Interviewer: What surface of the target does this binder cover?

Designer: A largely hydrophobic patch on a DUF1643 domain-containing protein from Paenibacillus, formed by a helix and neighbouring strands, with charged residues around its edge. The binder is a nanobody. Every structure and binding effect here is a computed estimate that still needs experimental confirmation.

Interviewer: These are the sequences, numbered sequentially along each chain rather than by an antibody scheme.

Target: MKQGAMFDSERKYRYLLTREWDITRPKLLYIMLNPSTANESSEDQTSRQCLFFANKFQYGSLEVVNLYSLRSTDPKRLKESLIDPVGLETDKYIIEAALRADRVVIAWGEKHFFNKRDKKVME

Starting nanobody: QVQLVESGGGLVQAGGSLRLSCVVSGSVSYILEAGWYRQAPGKQRELVAAIALNGRTNYVDSVKGRFTISKDNAKKTVYLQMNSLKPEDTADYFCNLLLLGRGLSEVWGQGTQVTVSS

Predicted complex (target, then binder):
Amino acid sequence: MKQGAMFDSERKYRYLLTREWDITRPKLLYIMLNPSTANESSEDQTSRQCLFFANKFQYGSLEVVNLYSLRSTDPKRLKESLIDPVGLETDKYIIEAALRADRVVIAWGEKHFFNKRDKKVME
Amino acid sequence: QVQLVESGGGLVQAGGSLRLSCVVSGSVSYILEAGWYRQAPGKQRELVAAIALNGRTNYVDSVKGRFTISKDNAKKTVYLQMNSLKPEDTADYFCNLLLLGRGLSEVWGQGTQVTVSS
Repeated sequence: MKQGAMFDSERKYRYLLTREWDITRPKLLYIMLNPSTANESSEDQTSRQCLFFANKFQYGSLEVVNLYSLRSTDPKRLKESLIDPVGLETDKYIIEAALRADRVVIAWGEKHFFNKRDKKVME
Repeated sequence: QVQLVESGGGLVQAGGSLRLSCVVSGSVSYILEAGWYRQAPGKQRELVAAIALNGRTNYVDSVKGRFTISKDNAKKTVYLQMNSLKPEDTADYFCNLLLLGRGLSEVWGQGTQVTVSS
């Protein structure tokens, strides 16, 4: 499996996560609220669930982008910071990923990505 | 503010055709994806067809070769051409847009009923 991620130079923002295991299959794009802890070489619970879904529904690659690209390991630091939570390149990565994707999915919240999607969208 | 109005549903005999339209009103910056979803009684809403920003299309297996999604940017309209309709296609059909502007928005239409009689 080919793995990747795109960060800013200080690795404060994760703009893109990429996973590719079958180039003959379609590409799936997830748009999430904010980054999980996954990076170019490691998975977390969120990225494992995205990989499982993508493979189950016969996709061959996965890209993840975020509305707010700022990585957060400490919620208190976010409240105390003047740092922009969105990130300068966030919209660029979203649009470019959408141009590569065969299908786009919105994922809100780690535990209920697909089951609660309609409820969040109706807001 | 963006609104979606679907039309083109109705009652049709098996083997027939319908064309669904979804007219988009309001100011729109980027449509990252547009699609048609359907929901039959007692079932979850499922994707039928999607068209990506770059024009690539995606279909659920049960409609491949029978349904065609398209868009007309000048008319701000998304279409679903449904041919060779089967009773199994009976459902409420919903237009969906994923928009990027001052944030991300997903917008749904109110739905249009398609009923296919045997």

How do they meet?

Designer: The binder's Tyr30, Leu32, Leu53 and Leu100 lie along the target's helix, and its Leu98 and Leu104 reach hydrophobic residues on the strands. The binder's Glu33 forms a salt bridge with the target's Arg103, and its Arg56 forms one with the target's Asp102.

Interviewer: What is your verdict on the binder's serine 105 to arginine: a predicted help, a hindrance, or neither?

Designer: Neither, really, in the prediction. This CDR3 position makes no lasting contact with the target as serine or as arginine, although the binder sits a little differently. The added charge apparently finds no partner, so the starting sequence remains the best design so far.

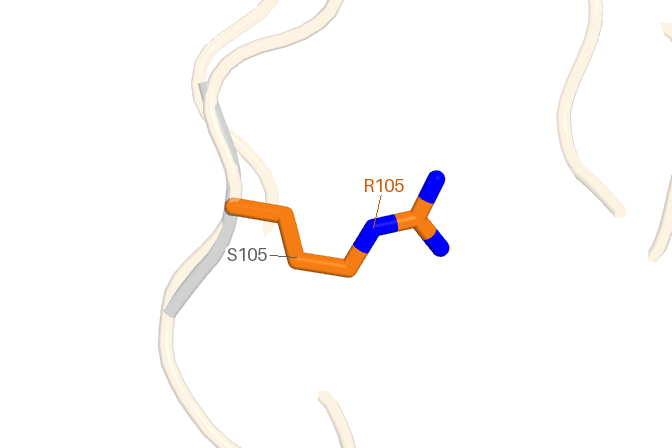
Serine 105 to arginine, with no target residue near enough to draw; close-ups show the old side chain in gray, the new in orange and target residues in blue. These views use one predicted model apiece and draw its polar contacts as dashes; the discussion ignores those that don't recur across predictions.

Interviewer: If asparagine 54 were changed to leucine, would predicted binding suffer?

Designer: Yes, it is expected to suffer badly. Asn54 in CDR2 rests against the target's Leu99 and hydrogen bonds to its backbone. Leucine cannot make that bond with its side chain, and its branched tip may fit poorly at the end of the helix. The complex can no longer be modelled reliably, so asparagine stays.

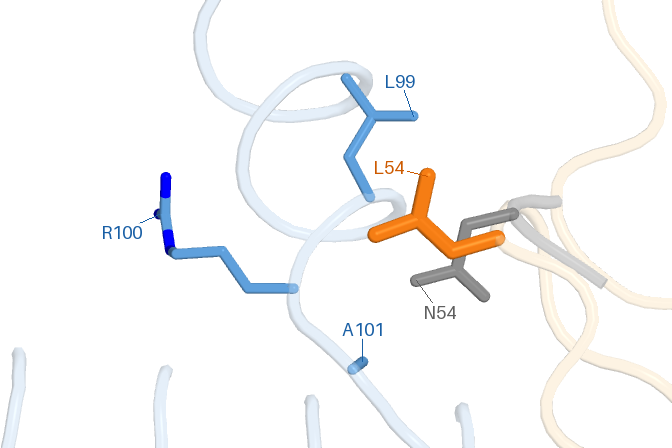
Asparagine 54 to leucine, beside the target's Leu99, Arg100 and Ala101.

Interviewer: Does glutamate 106 to aspartate raise, lower or preserve predicted binding?

Designer: It raises it, by the computed estimate. Glu106 in CDR3 touches the target's Ile106 and Val121, while aspartate keeps only Ile106. A shorter side chain with the same charge may be easier to accommodate, though the contacts alone don't explain the gain. With Asp106, this becomes the best design so far.

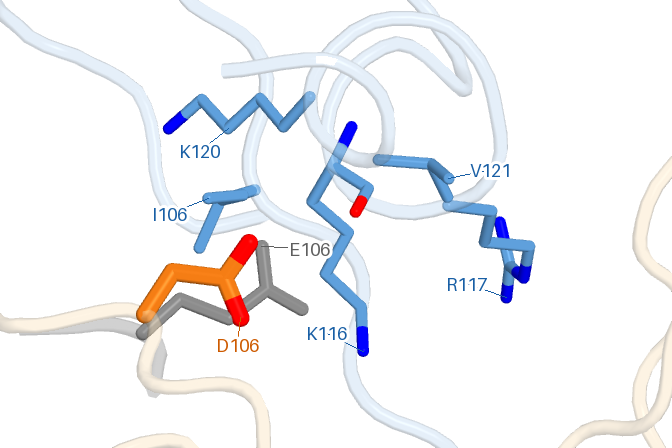
Glutamate 106 to aspartate, with the target's Ile106, Lys116, Arg117, Lys120 and Val121.

Interviewer: Suppose that design also had leucine 32 to valine. Would you expect a poorer binder?

Designer: Yes, a much poorer one is predicted. Leu32 in CDR1 sits against Ala98 on the target's helix, and with valine no dependable binding arrangement emerges. Valine is hydrophobic too, but it is shorter and branches next to the backbone, so it probably cannot reach that small alanine. Leucine is kept.

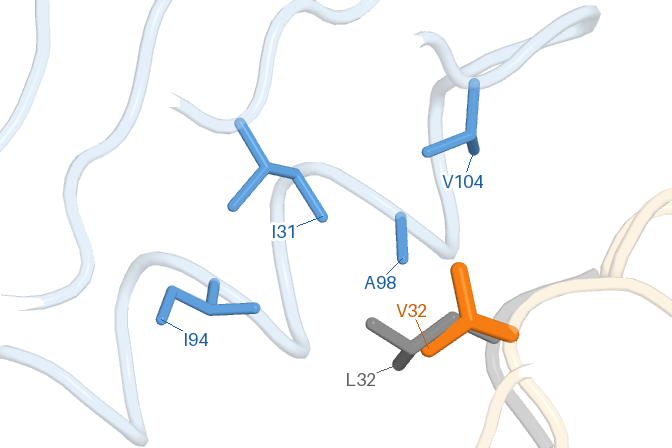
Leucine 32 to valine, near the target's Ile31, Ile94, Ala98 and Val104.

Interviewer: In the model, does aspartate 106 to tryptophan tighten or loosen the complex?

Designer: It loosens the modelled complex greatly. Aspartate lies against the target's Ile106, which might seem to invite a hydrophobic partner, yet with tryptophan the binder's placement becomes uncertain. The large ring may not fit, and the lost negative charge could matter near the target's lysines and arginine. Asp106 stays.

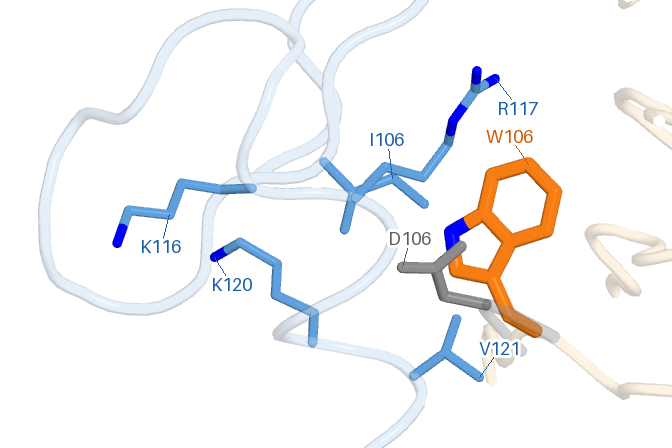
Aspartate 106 to tryptophan, with the target's Ile106, Lys116, Arg117, Lys120 and Val121.

Interviewer: Is leucine 53 to phenylalanine a predicted help, a hindrance, or neither?

Designer: A major hindrance, the prediction says. Leu53 in CDR2 nestles against the target's Ala98 and Leu99. Phenylalanine keeps the oily character but gives no trustworthy complex, which suggests that a broad, rigid ring fits this stretch of helix less well. The substitution is dropped.

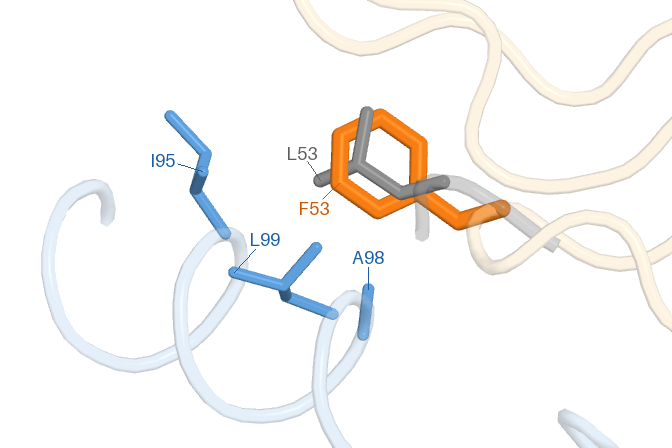
Leucine 53 to phenylalanine, beside the target's Ile95, Ala98 and Leu99.

Interviewer: Would modelled binding suffer with alanine 52 to asparagine?

Designer: Yes, it is predicted to suffer. Either residue at this CDR2 position only grazes the target's Ala101 and Asp102. With asparagine, however, the binder moves: its Leu32 leaves the target's Ala98, and its Glu33 loses close packing with Arg103 and Val104. The extra bulk seems to disturb contacts elsewhere, so alanine remains.

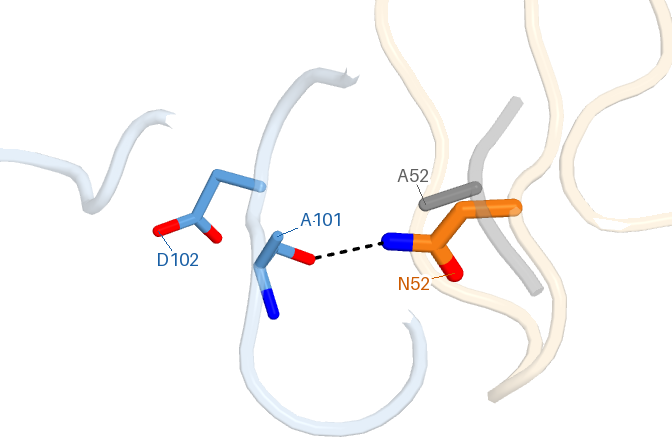
Alanine 52 to asparagine, next to the target's Ala101 and Asp102.

Interviewer: Tell me whether asparagine 58 to lysine raises, lowers or preserves predicted binding.

Designer: It lowers the estimate sharply. Asn58, in CDR2, hydrogen bonds to the backbone of the target's Asp102 and leans on Arg103. With lysine, the model cannot place the binder with confidence. Lysine probably forfeits that short-range bond and brings a positive charge close to the arginine, so it is not kept.

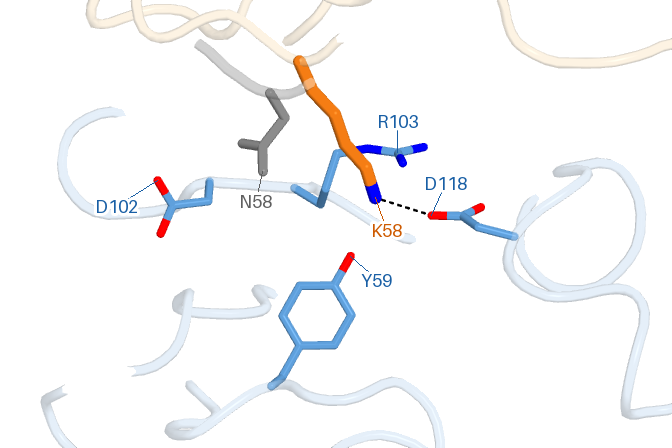
Asparagine 58 to lysine, with the target's Tyr59, Asp102, Arg103 and Asp118.

Interviewer: Suppose it were asparagine 58 to arginine instead. Would the model make that a poorer binder than the best design so far?

Designer: Yes, a far poorer one in the model, again with no reliable complex. Arginine could in principle pair with the target's Asp102, but the asparagine bonds to that residue's backbone and sits against Arg103. Both substitutions suggest that a long, positive side chain is unsuited here, and Asn58 stays.

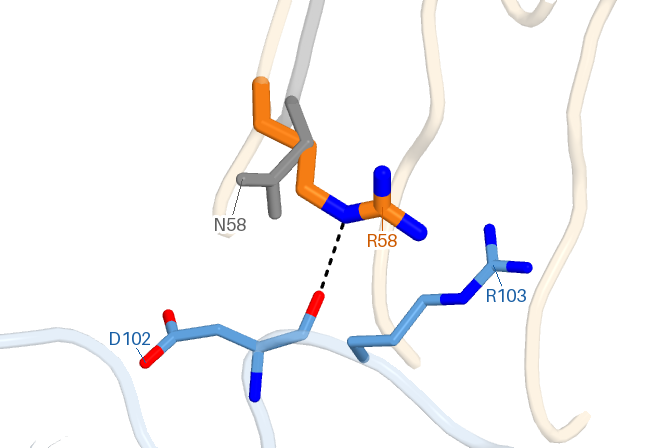
Asparagine 58 to arginine, beside the target's Asp102 and Arg103.

Interviewer: Does leucine 104 to isoleucine tighten or loosen the computed complex?

Designer: Neither; predicted binding is about the same. Leu104 in CDR3 meets a hydrophobic cluster of the target's Ile31, Leu67, Ile106 and Trp108. Isoleucine loses Ile106 but keeps the rest, while the binder's Arg56 gains a hydrogen bond to the backbone of the target's Arg100. The cluster seems to accept either shape, and leucine is retained.

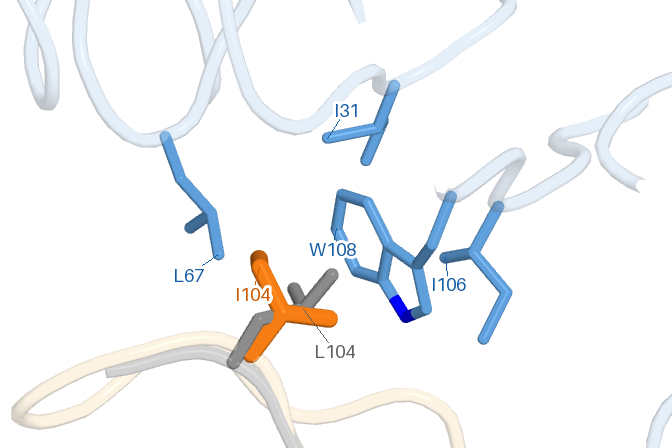
Leucine 104 to isoleucine, among the target's Ile31, Leu67, Ile106 and Trp108.

Interviewer: What is the predicted verdict on asparagine 54 to tyrosine: help, hindrance, or neither?

Designer: A severe hindrance is predicted. Asparagine's contact and backbone hydrogen bond with the target's Leu99 give way to a complex too uncertain to interpret. Tyrosine can form hydrogen bonds, but only at the far end of a large ring. As with leucine, bulk may be the difficulty, and the design is set aside.

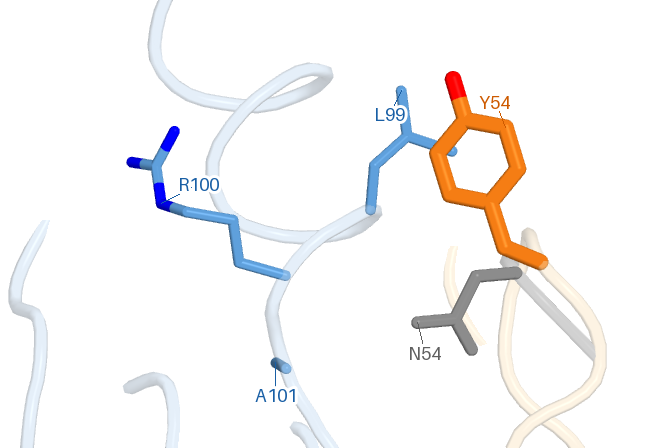
Asparagine 54 to tyrosine, laid onto the earlier design's pose near the target's Leu99, Arg100 and Ala101.

Interviewer: If asparagine 54 became glycine, would predicted binding suffer?

Designer: No, it is actually expected to improve. Glycine gives up the hydrogen bond and only brushes the target's Ala98 and Leu99. The binder resettles, with its Leu53 reaching the target's Ile95 and its Arg56 bonding to the backbone of Arg100. So asparagine's bond is dispensable, and I infer that this position benefits from small size or backbone flexibility. The best design so far now carries Gly54 and Asp106.

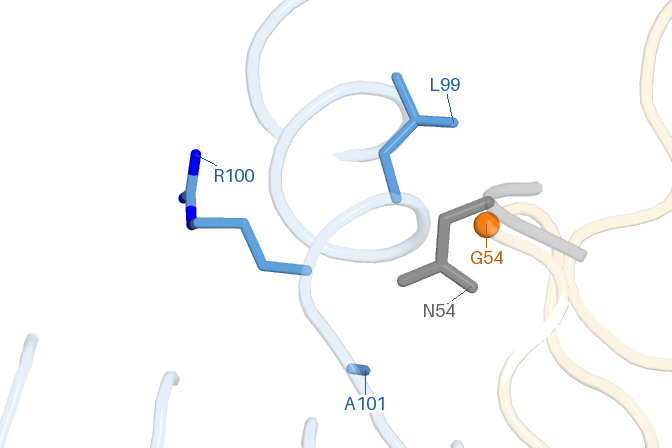
Asparagine 54 to glycine, beside the target's Leu99, Arg100 and Ala101.

Interviewer: From there, does arginine 56 to isoleucine raise, lower or preserve predicted binding?

Designer: It lowers it in the model. Arg56 in CDR2 lies against the target's Arg100 and Asp102 and hydrogen bonds to the Arg100 backbone. Isoleucine holds no stable contact, and the binder shifts. This polar edge seems to call for arginine's reach and hydrogen-bond donors, so arginine stays.

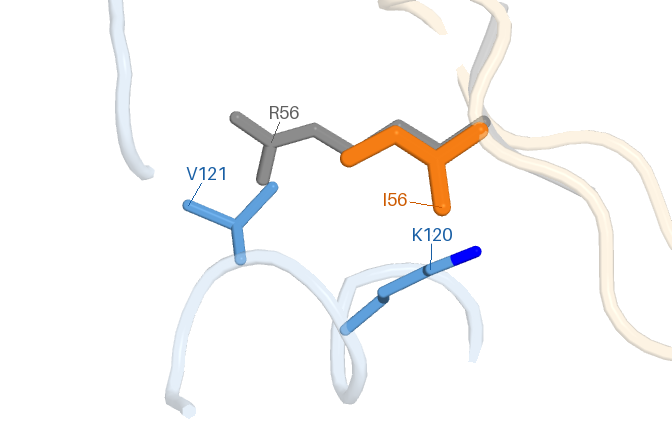
Arginine 56 to isoleucine, with the old binder laid onto the new pose and the target's Lys120 and Val121 drawn.

Interviewer: Suppose leucine 98 to glutamate were present. Would you expect a poorer binder?

Designer: Yes, a poorer one is predicted. Leu98 in CDR3 covers the target's strand residues Val104 and Ile106. With glutamate, the binder adopts a different orientation, where the new side chain just skims the target's Lys111 and His112. Burying a charge against hydrophobic residues is costly, which may explain the move. Leucine remains.

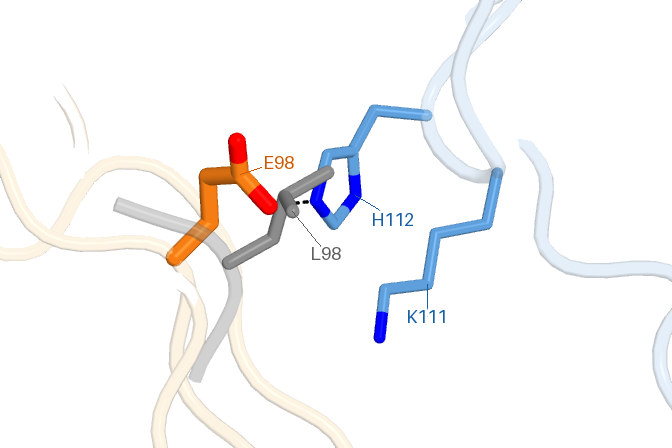
Leucine 98 to glutamate, with the old binder laid onto the new pose near the target's Lys111 and His112.

Interviewer: With Gly54 in place, does aspartate 106 to tryptophan tighten or loosen the modelled complex?

Designer: It loosens it greatly in this prediction too. Aspartate now touches the target's Phe113, but even with that aromatic neighbour, tryptophan yields no convincing arrangement. The repeat supports a preference for a small, acidic residue, without separating size from charge. Asp106 is kept.

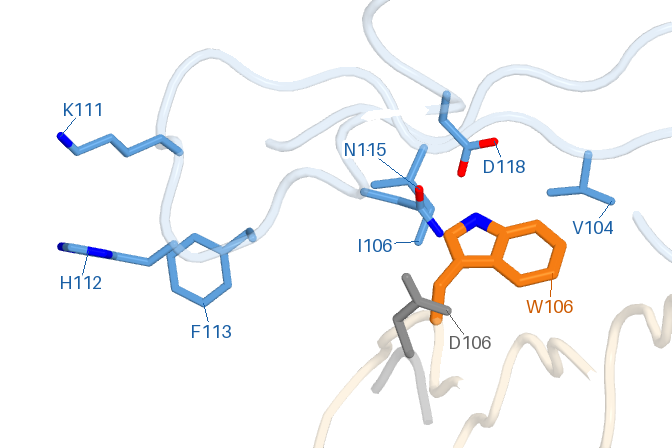
Aspartate 106 to tryptophan, with target residues including Ile106, Lys111, His112 and Phe113.

Interviewer: Would you expect glutamate 33 to tyrosine to be a help, a hindrance, or neither?

Designer: A large hindrance, as computed. Glu33 in CDR1 touches the target's Arg103 and Val104, forming a salt bridge with the first and a backbone hydrogen bond with the second. Tyrosine keeps only nonpolar contact with Val104. The binder also slips, its Leu32 losing the target's Ile94 and its Arg56 losing the bond to Arg100. Glutamate appears to anchor the interface, and it stays.

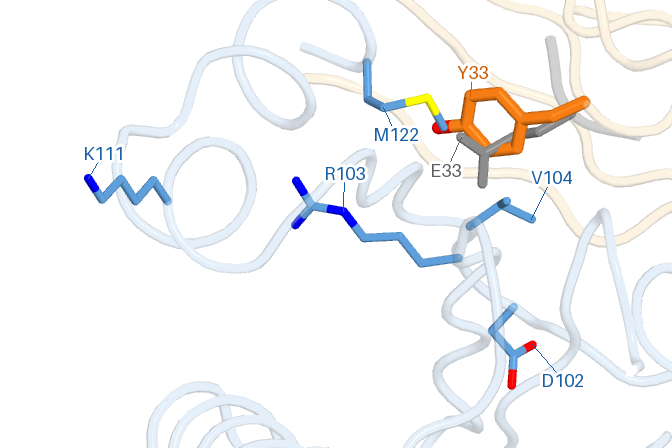
Glutamate 33 to tyrosine, with target residues including Asp102, Arg103 and Val104.

Interviewer: If leucine 98 were changed to arginine, would predicted binding suffer?

Designer: Yes, heavily, according to the model. Leucine lies against the target's Val104 and Ile106. Arginine still touches Ile106 and bonds to the Val104 backbone, but it brings its positive charge near the target's Arg103, and the binder is displaced. Repulsion probably adds to the cost of burying a charge. With both charges disfavored, leucine is kept.

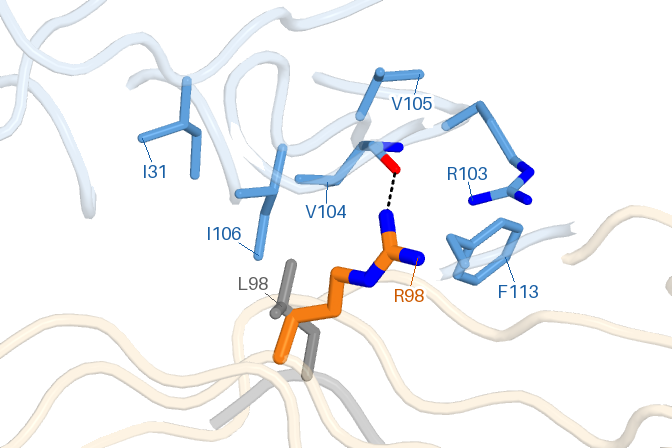
Leucine 98 to arginine, with target residues including Arg103, Val104 and Ile106.

Interviewer: Does leucine 100 to tyrosine raise, lower or preserve predicted binding?

Designer: It raises the computed binding. Leu100 in CDR3 rests on Asp91, Ile94 and Ile95 of the target's helix. Tyrosine keeps those contacts and adds a hydrogen bond to Asp91, so a hydrophobic ring with a polar tip seems to suit this mixed surface. Elsewhere, the binder's Ala50 gains contact with the target's Arg103, while its Leu32 loses Ile94 and its Leu53 loses Ile95. Tyr100 is carried forward.

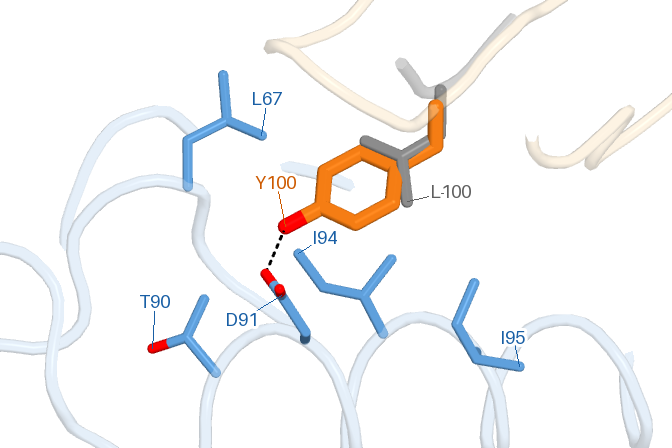
Leucine 100 to tyrosine, with the target's Leu67, Thr90, Asp91, Ile94 and Ile95.

Interviewer: Which design comes out best overall?

Designer: The one combining glutamate 106 to aspartate, asparagine 54 to glycine and leucine 100 to tyrosine. It is predicted to bind far better than the start, with a confidently modelled interface.

Final nanobody: QVQLVESGGGLVQAGGSLRLSCVVSGSVSYILEAGWYRQAPGKQRELVAAIALGGRTNYVDSVKGRFTISKDNAKKTVYLQMNSLKPEDTADYFCNLLLYGRGLSDVWGQGTQVTVSS

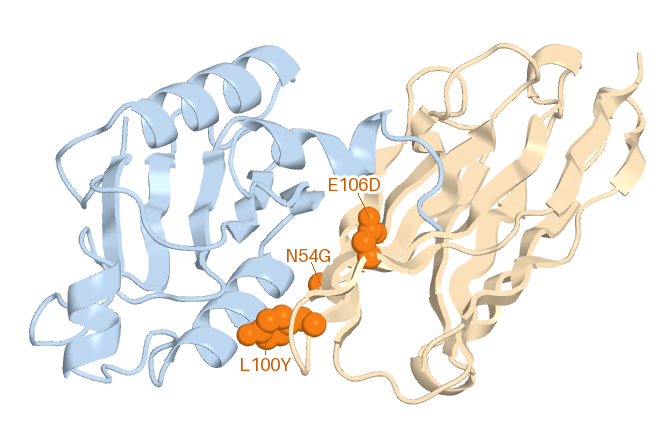
The whole final complex, with the target in pale blue, the binder in pale orange and the side chains that differ from the start as orange spheres.

Interviewer: So what does this target want from a binder?

Designer: The predictions favor well-fitted hydrophobic side chains at the center: the binder's Leu32 and Leu53 on the helix, Leu98 over the strand, and leucine or isoleucine at 104. At binder position 100 they favor tyrosine, which covers the helix while bonding to the target's Asp91. Around that core, they favor Glu33 paired with the target's Arg103, Arg56 reaching the backbone at the helix's end, and Asn58 beside Arg103.

They also favor small residues on the binder: alanine at 52, glycine at 54 and aspartate at 106. The changes they disfavor are added bulk at those positions, a shorter side chain at 32, an aromatic ring at 33 or 53, a hydrophobic replacement at 56, positive charge at 58, and either charge at 98.